Side-chain substitutions in an antibody Fv directed at MICAL3

The target was the calponin-homology domain of human [F-actin]-monooxygenase MICAL3: VARSSKLLGWCQRQTDGYAGVNVTDLTMSWKSGLALCAIIHRYRPDLIDFDSLDEQNVEKNNQLAFDIAEKELGISPIMTGKEMASVGEPDKLSMVMYLTQFYEMFK

The starting Fv, numbered sequentially along its heavy (H:) and light (L:) chains, was: VH: EVQLVQSGAEVKKPGSSVKVSCKASGGTFSDLAISWVRQAPGQGLEWMGGILPISDTANYAQKFQGRVTITADESTSTAYMELSSLRSEDTAVYYCARLSVRSLGIDSWGQGTLVTVSS VL: NFMLTQPHSVSESPGKTVTISCTRSSGNIRRFGVYWYQQRPGSAPTTVIYRGTERPSGVPDRFSGSIDSSSNSASLTISGLKTEDEADYYCQSYDSSLGILVFGGGTKLTVL

Structure prediction before any mutation:
């Protein structure tokens, strides 16, 4: 059962079935950038070659997702790939603000 | 456009708590992103904290950590800020402000709630 | 954690142009944008600039904002000053590492 919040539950449903992606929170689950890429791929599979991604490429994966979302979906980033790679744990409120834009676009 | 209407002015004694409400109406849609900002007489704006109800997420400025609680009731489109252990320096106008997640800025300010803490 | 520094006050004559600066002490000011709020005495603040350069509907085009990455600062420029522009002006930016809003100390604009 999805719990705690609308946003977390929605994110879990949208990323279900993506290899290497297991969303259990709105912080560490997003660090590698694969979960962001999965959401974009779910709705626009033409924009991301998901199977080519490597979870170890944290900065690259996140920057790719941020750039594609901005250019193709009009979703403005509030963080950078370098910032995601340099922190131990992504800031929850920053992630919530960013993911809410996807939720509002695709819900 | 979103309109934010706050509860009325309060006079409190030191050591007590105050809970200010902020009801959102009009405008676009029900995903509240509400910040609370206070302003002591003759002073600048000071961010206290905020909440994003869609994720049940609240965050607080370090100065207020432990004394402030911010909550939201999505069914009534109302956010609340409760400040405990009041002191005279907590006398201020308390504003709620809606953070627009689409534009990433504040697009609405409440009218303000004066809280006076007098001994 | 960072601070936003604004001049305490500025003044200028009607019809002239004033610029109010807002300097971010650390972190890239361009990445997170700067928001500007006008507060007339006795009133709630109102938003005059989003994200450093954008004006909300209803804000006169004589209000403009800019970002200077080299000095890590933002500026609010008000041209054709009117007496109704006399107010306090606050800049605000977002600290994504802590998920908080940070306000500058405010600038009192006097139109003489």
């Amino acid at each position: 059962v999805a719990r705690s919040s609308k946003l977390l539950g929605w994110c879990q449903r949208q990323t279900d079935g993506y290899a290497g992606v297991n969303v259990t929170d709105l912080t560490m689950s997003w660090k590698s950038g694969l979960a962001l890429c999965a959401i974009i791929h779910r709705y626009r599979p033409d924009l991301i070659d998901f199977d080519s991604l490597d979870e170890q490429n944290v900065e690259k994966n996140n920057q790719l997702a941020f750039d594609i979302a901005e250019k193709e979906l009009g979703i403005s980033p509030i963080m950078t790939g370098k910032e995601m790679a340099s922190v131990g744990e992504p800031d929850k409120l920053s992630m919530v603000m960013y993911l809410t834009q996807f939720y509002e676009m695709f819900k | 456009e979103v309109q934010l209407v706050q509860s009325g002015a309060e006079v409190k004694k030191p050591g007590s708590s105050v809970k200010v409400s902020c009801k959102a109406s009009g405008g676009t849609f029900s995903d509240l992103a509400i910040s609370w900002v206070r302003q002591a007489p003759g002073q600048g704006l000071e961010w206290m904290g905020g909440i994003l109800p869609i994720s049940d997420t609240a965050n607080y400025a370090q100065k207020f950590q432990g004394r402030v609680t911010i909550t939201a009731d999505e069914s009534t489109s109302t956010a609340y800020m409760e400040l405990s252990s009041l002191r005279s320096e907590d006398t201020a106008v308390y504003y709620c402000a809606r953070l627009s997640v689409r534009s990433l800025g504040i697009d609405s300010w409440g009218q303000g709630t004066l809280v006076t803490v007098s001994s | 954690n960072f601070m936003l520094t604004q001049p305490h006050s500025v003044s200028e004559s009607p019809g002239k142009t004033v610029t109010i600066s807002c300097t971010r002490s650390s972190g890239n000011i361009r990445r997170f944008g700067v928001y500007w709020y006008q507060q007339r005495p006795g009133s709630a603040p109102t938003t005059v600039i989003y994200r450093g350069t954008e004006r909300p509907s209803g804000v006169p085009d004589r209000f403009s904002g800019s970002i200077d990455s080299s000095s890590n600062s933002a500026s609010l420029t008000i041209s054709g000053l009117k007496t109704e522009d006399e107010a306090d002006y606050y800049c605000q930016s977002y600290d994504s590492s802590l998920g908080i809003l940070v306000f500058g100390g405010g600038t009192k604009l006097t139109v003489l």

All structures were modeled, so every effect on binding is a prediction rather than a measurement.

Trial 1. H:leucine 104, L:phenylalanine 32 and L:leucine 98 were each changed to asparagine, and predicted affinity fell. Neither this variant nor the starting Fv could be placed reliably on the target, so contacts offered no explanation. The starting design remained the reference, the design to beat.

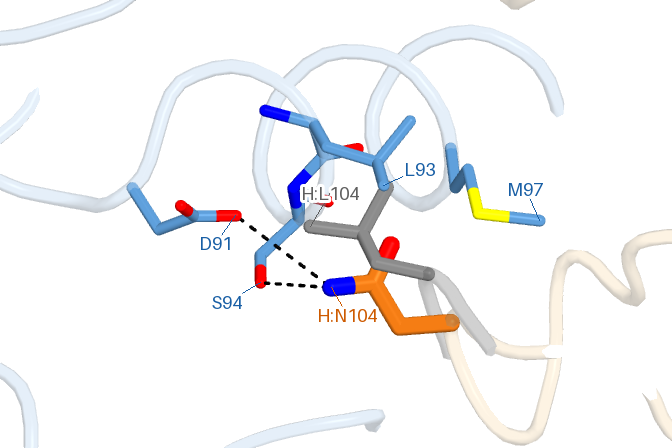
H:leucine 104 to asparagine near target Leu93 and Met97, with the old binder overlaid on the new pose (old side chain gray, new orange, target blue). Throughout, dashed lines are the polar contacts of just the one model drawn; the text follows the consensus of the predictions, so the two can differ.

Trial 2. A variant combining H:aspartate 31 to asparagine, L:phenylalanine 32 to tyrosine and L:glycine 99 to arginine ranked lower than the reference. Its placement was also uncertain, leaving the decline unexplained, and it was set aside.

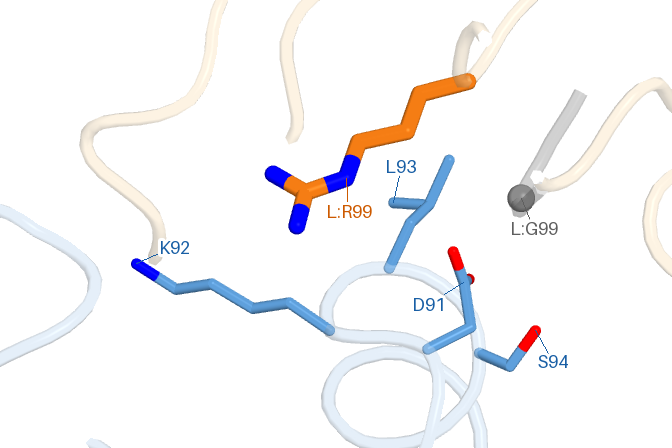
L:glycine 99 to arginine, with target Asp91, Lys92, Leu93 and Ser94.

Trial 3. With H:aspartate 31 to tyrosine and H:leucine 99 to isoleucine, predicted binding was essentially unchanged. Contacts could now be discerned: H:Tyr31 hydrogen-bonded to target Tyr103 and lay against it, Glu104 and Lys107, while H:Ile99 grazed target Met97. They brought no clear advantage, and the reference stood.

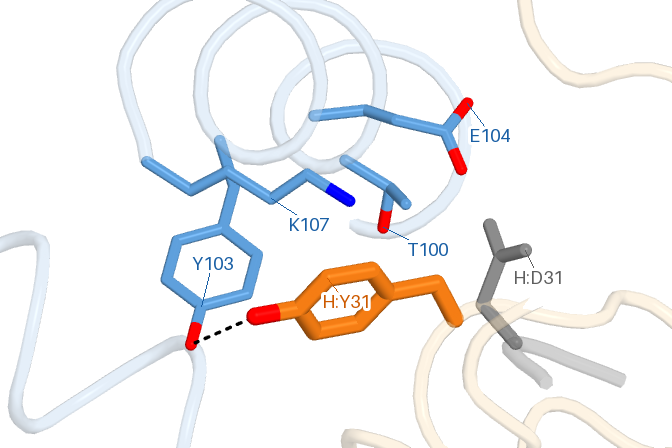
H:aspartate 31 to tyrosine, with target Tyr103, Glu104 and Lys107.

Trial 4. The substitutions were H:leucine 52 to phenylalanine and L:glycine 99 to arginine. Predicted affinity rose sharply. Whereas the reference had no dependable orientation, this variant set H:Phe52 against target Leu93, Val96 and Met97, a nonpolar helical surface suited to an aromatic ring. L:Arg99 rested on target Leu93 and Asp91, forming a salt bridge with the latter. The same arginine had not rescued trial 2, which suggested that it depended on its companions, but neither substitution was tested alone. The variant became the reference.

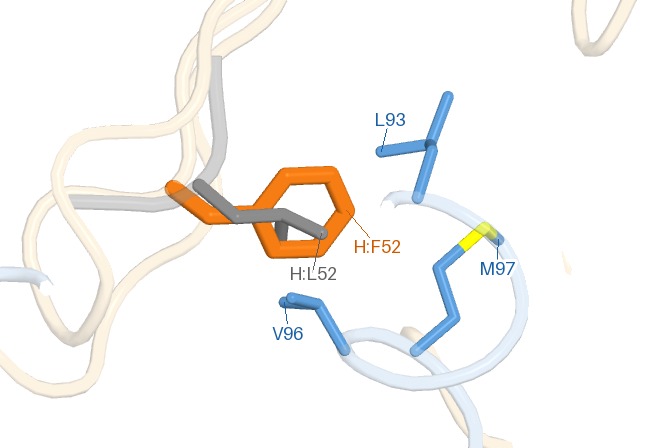
H:leucine 52 to phenylalanine, with target Leu93, Val96 and Met97.

Trial 5. Changing H:arginine 102 to isoleucine and L:arginine 31 to lysine was predicted to diminish binding. H:Ile102 settled against target Gln101, which the arginine had only brushed. However, L:Lys31 kept neither its predecessor's hydrogen bond to the target Ile78 backbone nor its salt bridge with Glu83, perhaps because lysine lacks arginine's reach and spread of hydrogen-bond donors. H:Asp31 also lost its salt bridge with target Lys6 and approached the like-charged Glu104. These changes apparently outweighed the new packing, and the reference was retained.

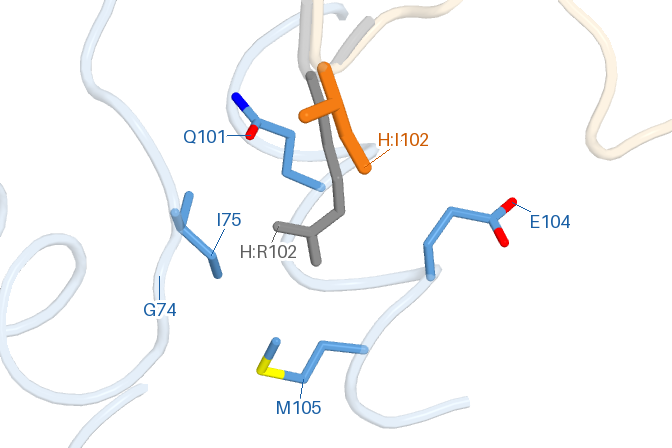
H:arginine 102 to isoleucine, with target Gln101, Glu104 and Met105.

Trial 6. After H:serine 55 to histidine, H:arginine 102 to tryptophan and L:phenylalanine 32 to tryptophan, predicted binding was greatly reduced. No reliable complex emerged. H:Ser55 had fitted against target Leu7 and Val96, while the other two residues made only glancing contact. Crowding at H:55 was one plausible cause, although any of the new rings could have interfered. None was kept.

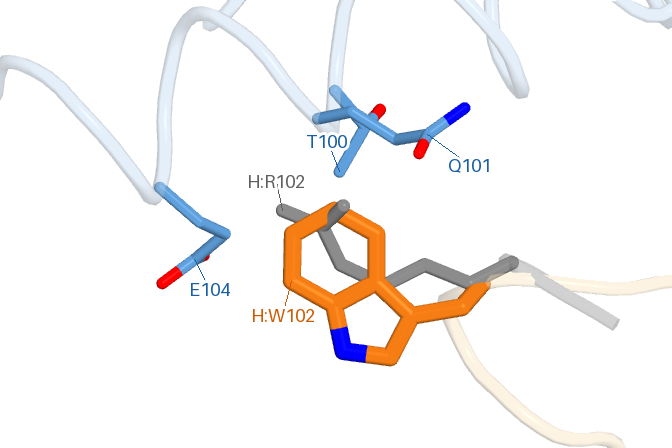
H:arginine 102 to tryptophan near target Thr100, Gln101 and Glu104, with the old binder overlaid on the new pose.

Trial 7. Pairing H:serine 55 to glutamate with H:aspartate 56 to phenylalanine gave a design that ranked far lower. Its position on the target became uncertain. H:Asp56 had only skimmed target Arg3, whereas H:Ser55 had adjoined target Leu7 and Val96, where a longer, charged side chain would probably be costly to bury. The reference was unchanged.

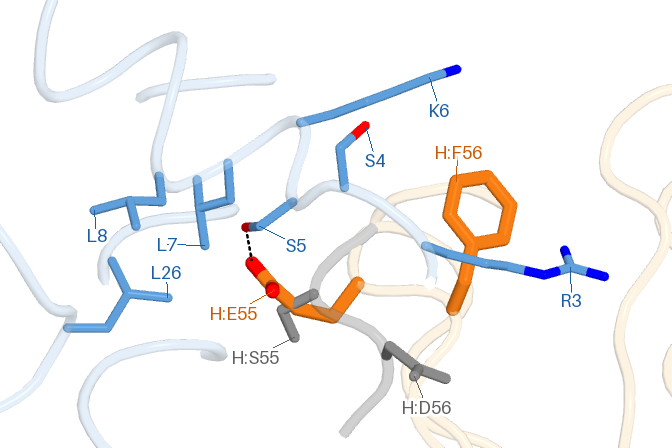
H:serine 55 to glutamate and H:aspartate 56 to phenylalanine, with target Arg3 through Leu8 and Leu26.

Trial 8. H:aspartate 56 to glutamate accompanied L:arginine 31 to tyrosine, and predicted affinity fell steeply. The complex was no longer well defined. The first substitution preserved charge, but the second removed the arginine that had bonded to target Ile78 and Glu83. As in trial 5, its loss was a plausible but unisolated cause. Both substitutions were dropped.

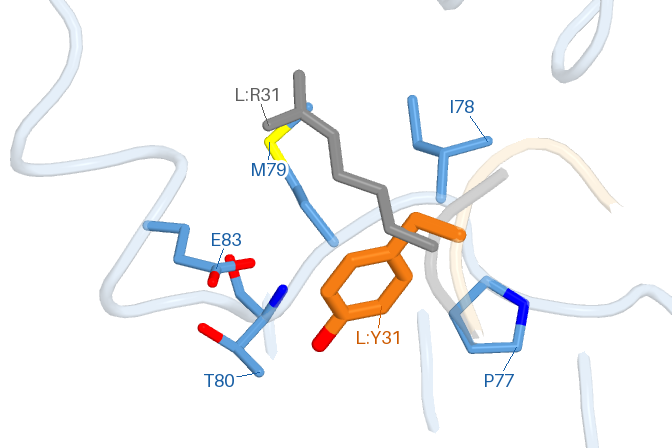
L:arginine 31 to tyrosine near target Ile78 and Glu83, with the old binder overlaid on the new pose.

Trial 9. Together, H:isoleucine 54 to leucine, H:arginine 102 to serine and L:leucine 98 to asparagine were predicted to diminish binding severely. The variant lacked a trustworthy orientation and was discarded. Of the replaced residues, only H:Ile54 had been closely engaged, nestling among target Lys6, Leu7 and Tyr103 with a main-chain hydrogen bond to Leu7. Leucine's different branching may have disturbed that fit.

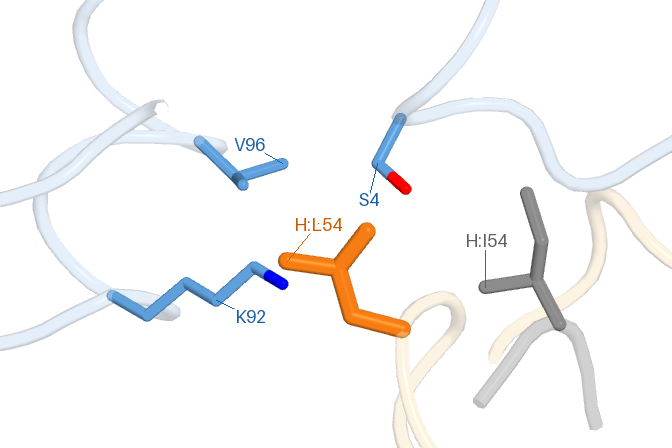
H:isoleucine 54 to leucine near target Ser4, Lys92 and Val96, with the old binder overlaid on the new pose.

Trial 10. The combination of H:serine 55 to alanine, H:alanine 58 to threonine and H:serine 103 to threonine was predicted to boost binding greatly. H:Ala55 met target Leu7 and Val96 just as serine had, and the other two positions made no lasting target contact before or after. Removing a hydroxyl from nonpolar surroundings may have helped, as may indirect effects of the threonines, but the contacts did not settle the matter. All three entered the reference.

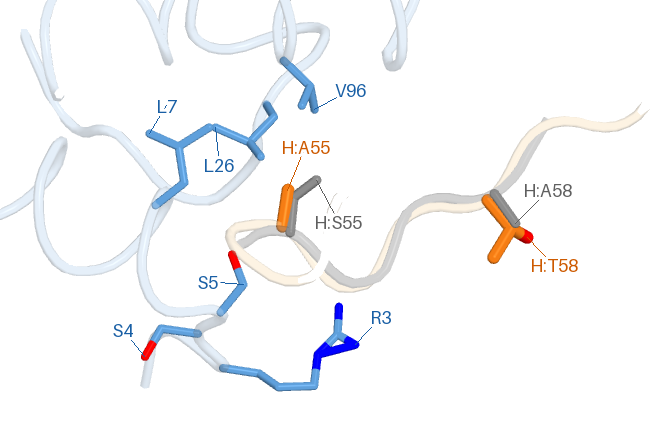
H:serine 55 to alanine and H:alanine 58 to threonine, with target residues including Leu7, Leu26 and Val96.

Trial 11. With H:leucine 99 to phenylalanine and L:isoleucine 100 to alanine, predicted binding was slightly improved. H:Phe99 pressed against target Met97, which leucine had scarcely reached, and H:Val101 also gained contact with that methionine. Neither residue at L:100 engaged the target consistently, so fuller enclosure of Met97 seemed the likelier explanation. This design became the reference.

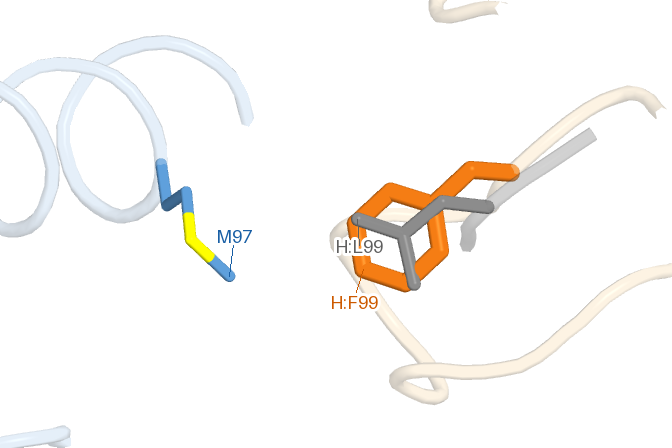
H:leucine 99 to phenylalanine, with target Met97.

Trial 12. A design carrying H:isoleucine 54 to valine and H:alanine 55 to tryptophan ranked much lower. It could not be positioned with confidence and was not adopted. Valine shortened a side chain that had met target Lys6, Leu7 and Tyr103, while tryptophan probably needed more room than target Leu7 and Val96 allowed.

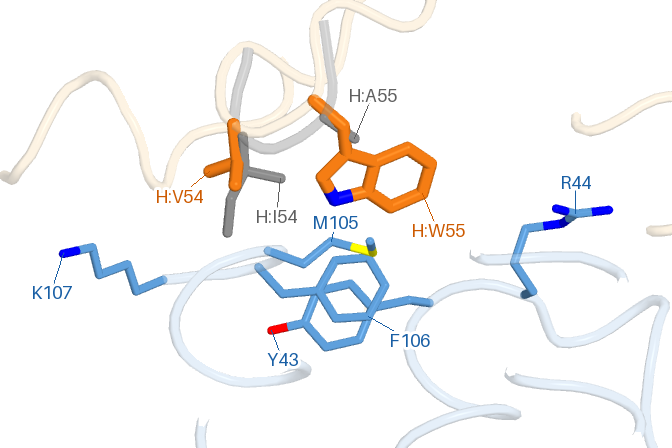
H:isoleucine 54 to valine and H:alanine 55 to tryptophan near target Tyr43, Arg44 and Phe106, with the old binder overlaid on the new pose.

Trial 13. The substitutions were H:aspartate 31 to leucine, H:threonine 57 to valine and H:valine 101 to histidine. Predicted affinity fell sharply. H:Leu31 still lay against target Tyr103, but lost aspartate's hydrogen bond to it and the salt bridges with target Lys6 and Lys107. The hydrogen bond from H:Ser30 to target Lys6 also disappeared. H:Val57 stayed peripheral, and H:His101 preserved valine's contacts while adding a hydrogen bond to target Glu104. Loss of the polar network was therefore the likeliest cause. The reference held.

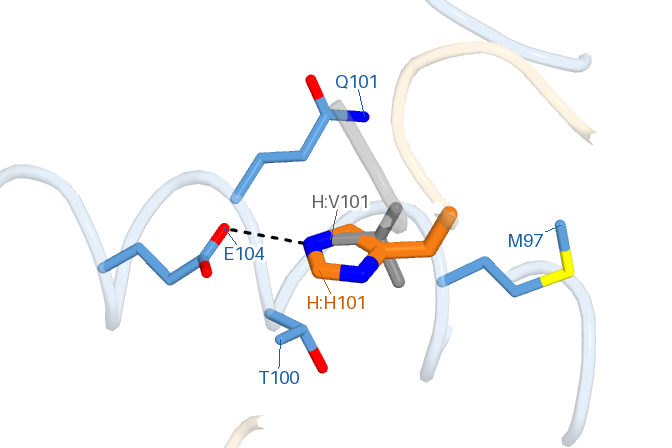
H:valine 101 to histidine, with target Met97, Thr100, Gln101 and Glu104.

Trial 14. Following H:isoleucine 54 to threonine, H:valine 101 to threonine and H:arginine 102 to glutamine, predicted binding was much reduced. H:Thr54 kept the main-chain hydrogen bonds to target Lys6 and Leu7 but lost isoleucine's packing. H:Thr101 retained target Thr100 while releasing Met97 and Gln101, and H:Phe52 also parted from Met97. New contacts, including H:Gln102 with target Glu104 and H:Leu104 with target Met97, apparently did not compensate. The pattern suggested that a branched shape was insufficient without nonpolar character, and the reference stayed.

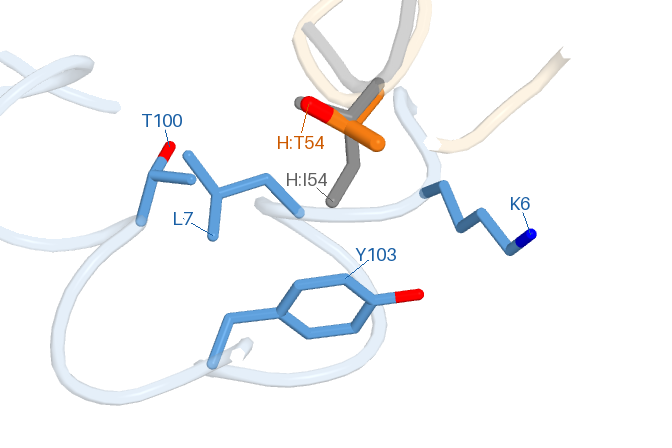
H:isoleucine 54 to threonine, with target Lys6, Leu7, Thr100 and Tyr103.

The best design carried the substitutions of trials 4, 10 and 11, had a confidently modeled interface and ranked far higher than the start: VH: EVQLVQSGAEVKKPGSSVKVSCKASGGTFSDLAISWVRQAPGQGLEWMGGIFPIADTTNYAQKFQGRVTITADESTSTAYMELSSLRSEDTAVYYCARFSVRTLGIDSWGQGTLVTVSS VL: NFMLTQPHSVSESPGKTVTISCTRSSGNIRRFGVYWYQQRPGSAPTTVIYRGTERPSGVPDRFSGSIDSSSNSASLTISGLKTEDEADYYCQSYDSSLRALVFGGGTKLTVL

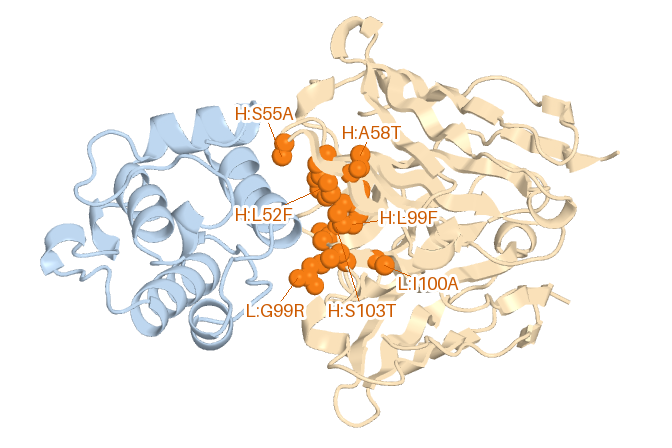
The final complex, with the target pale blue, the binder pale orange and side chains that differ from the start as orange spheres.

The predictions favored close nonpolar cover of target Leu93, Val96 and Met97. Aromatic H:Phe52 spanned all three, with H:Phe99, H:Val101 and L:Tyr94 gathered around the methionine. Beside target Leu7, they favored isoleucine at H:54, whose backbone paired with the target's, and a small residue such as alanine at H:55. Polar partners completed the interface: H:Ser30 for target Lys6, acidic H:Asp31 for target Lys6, Tyr103 and Lys107, basic L:Arg99 for target Asp91, and L:Arg31 for the backbone of target Ile78.

Once that interface had formed, the predictions disfavored designs that put bulk or charge at H:55, altered the shape or polarity of H:Ile54, removed the charge of H:Asp31 or replaced L:Arg31. Because substitutions always came in groups, each of these preferences remained an inference.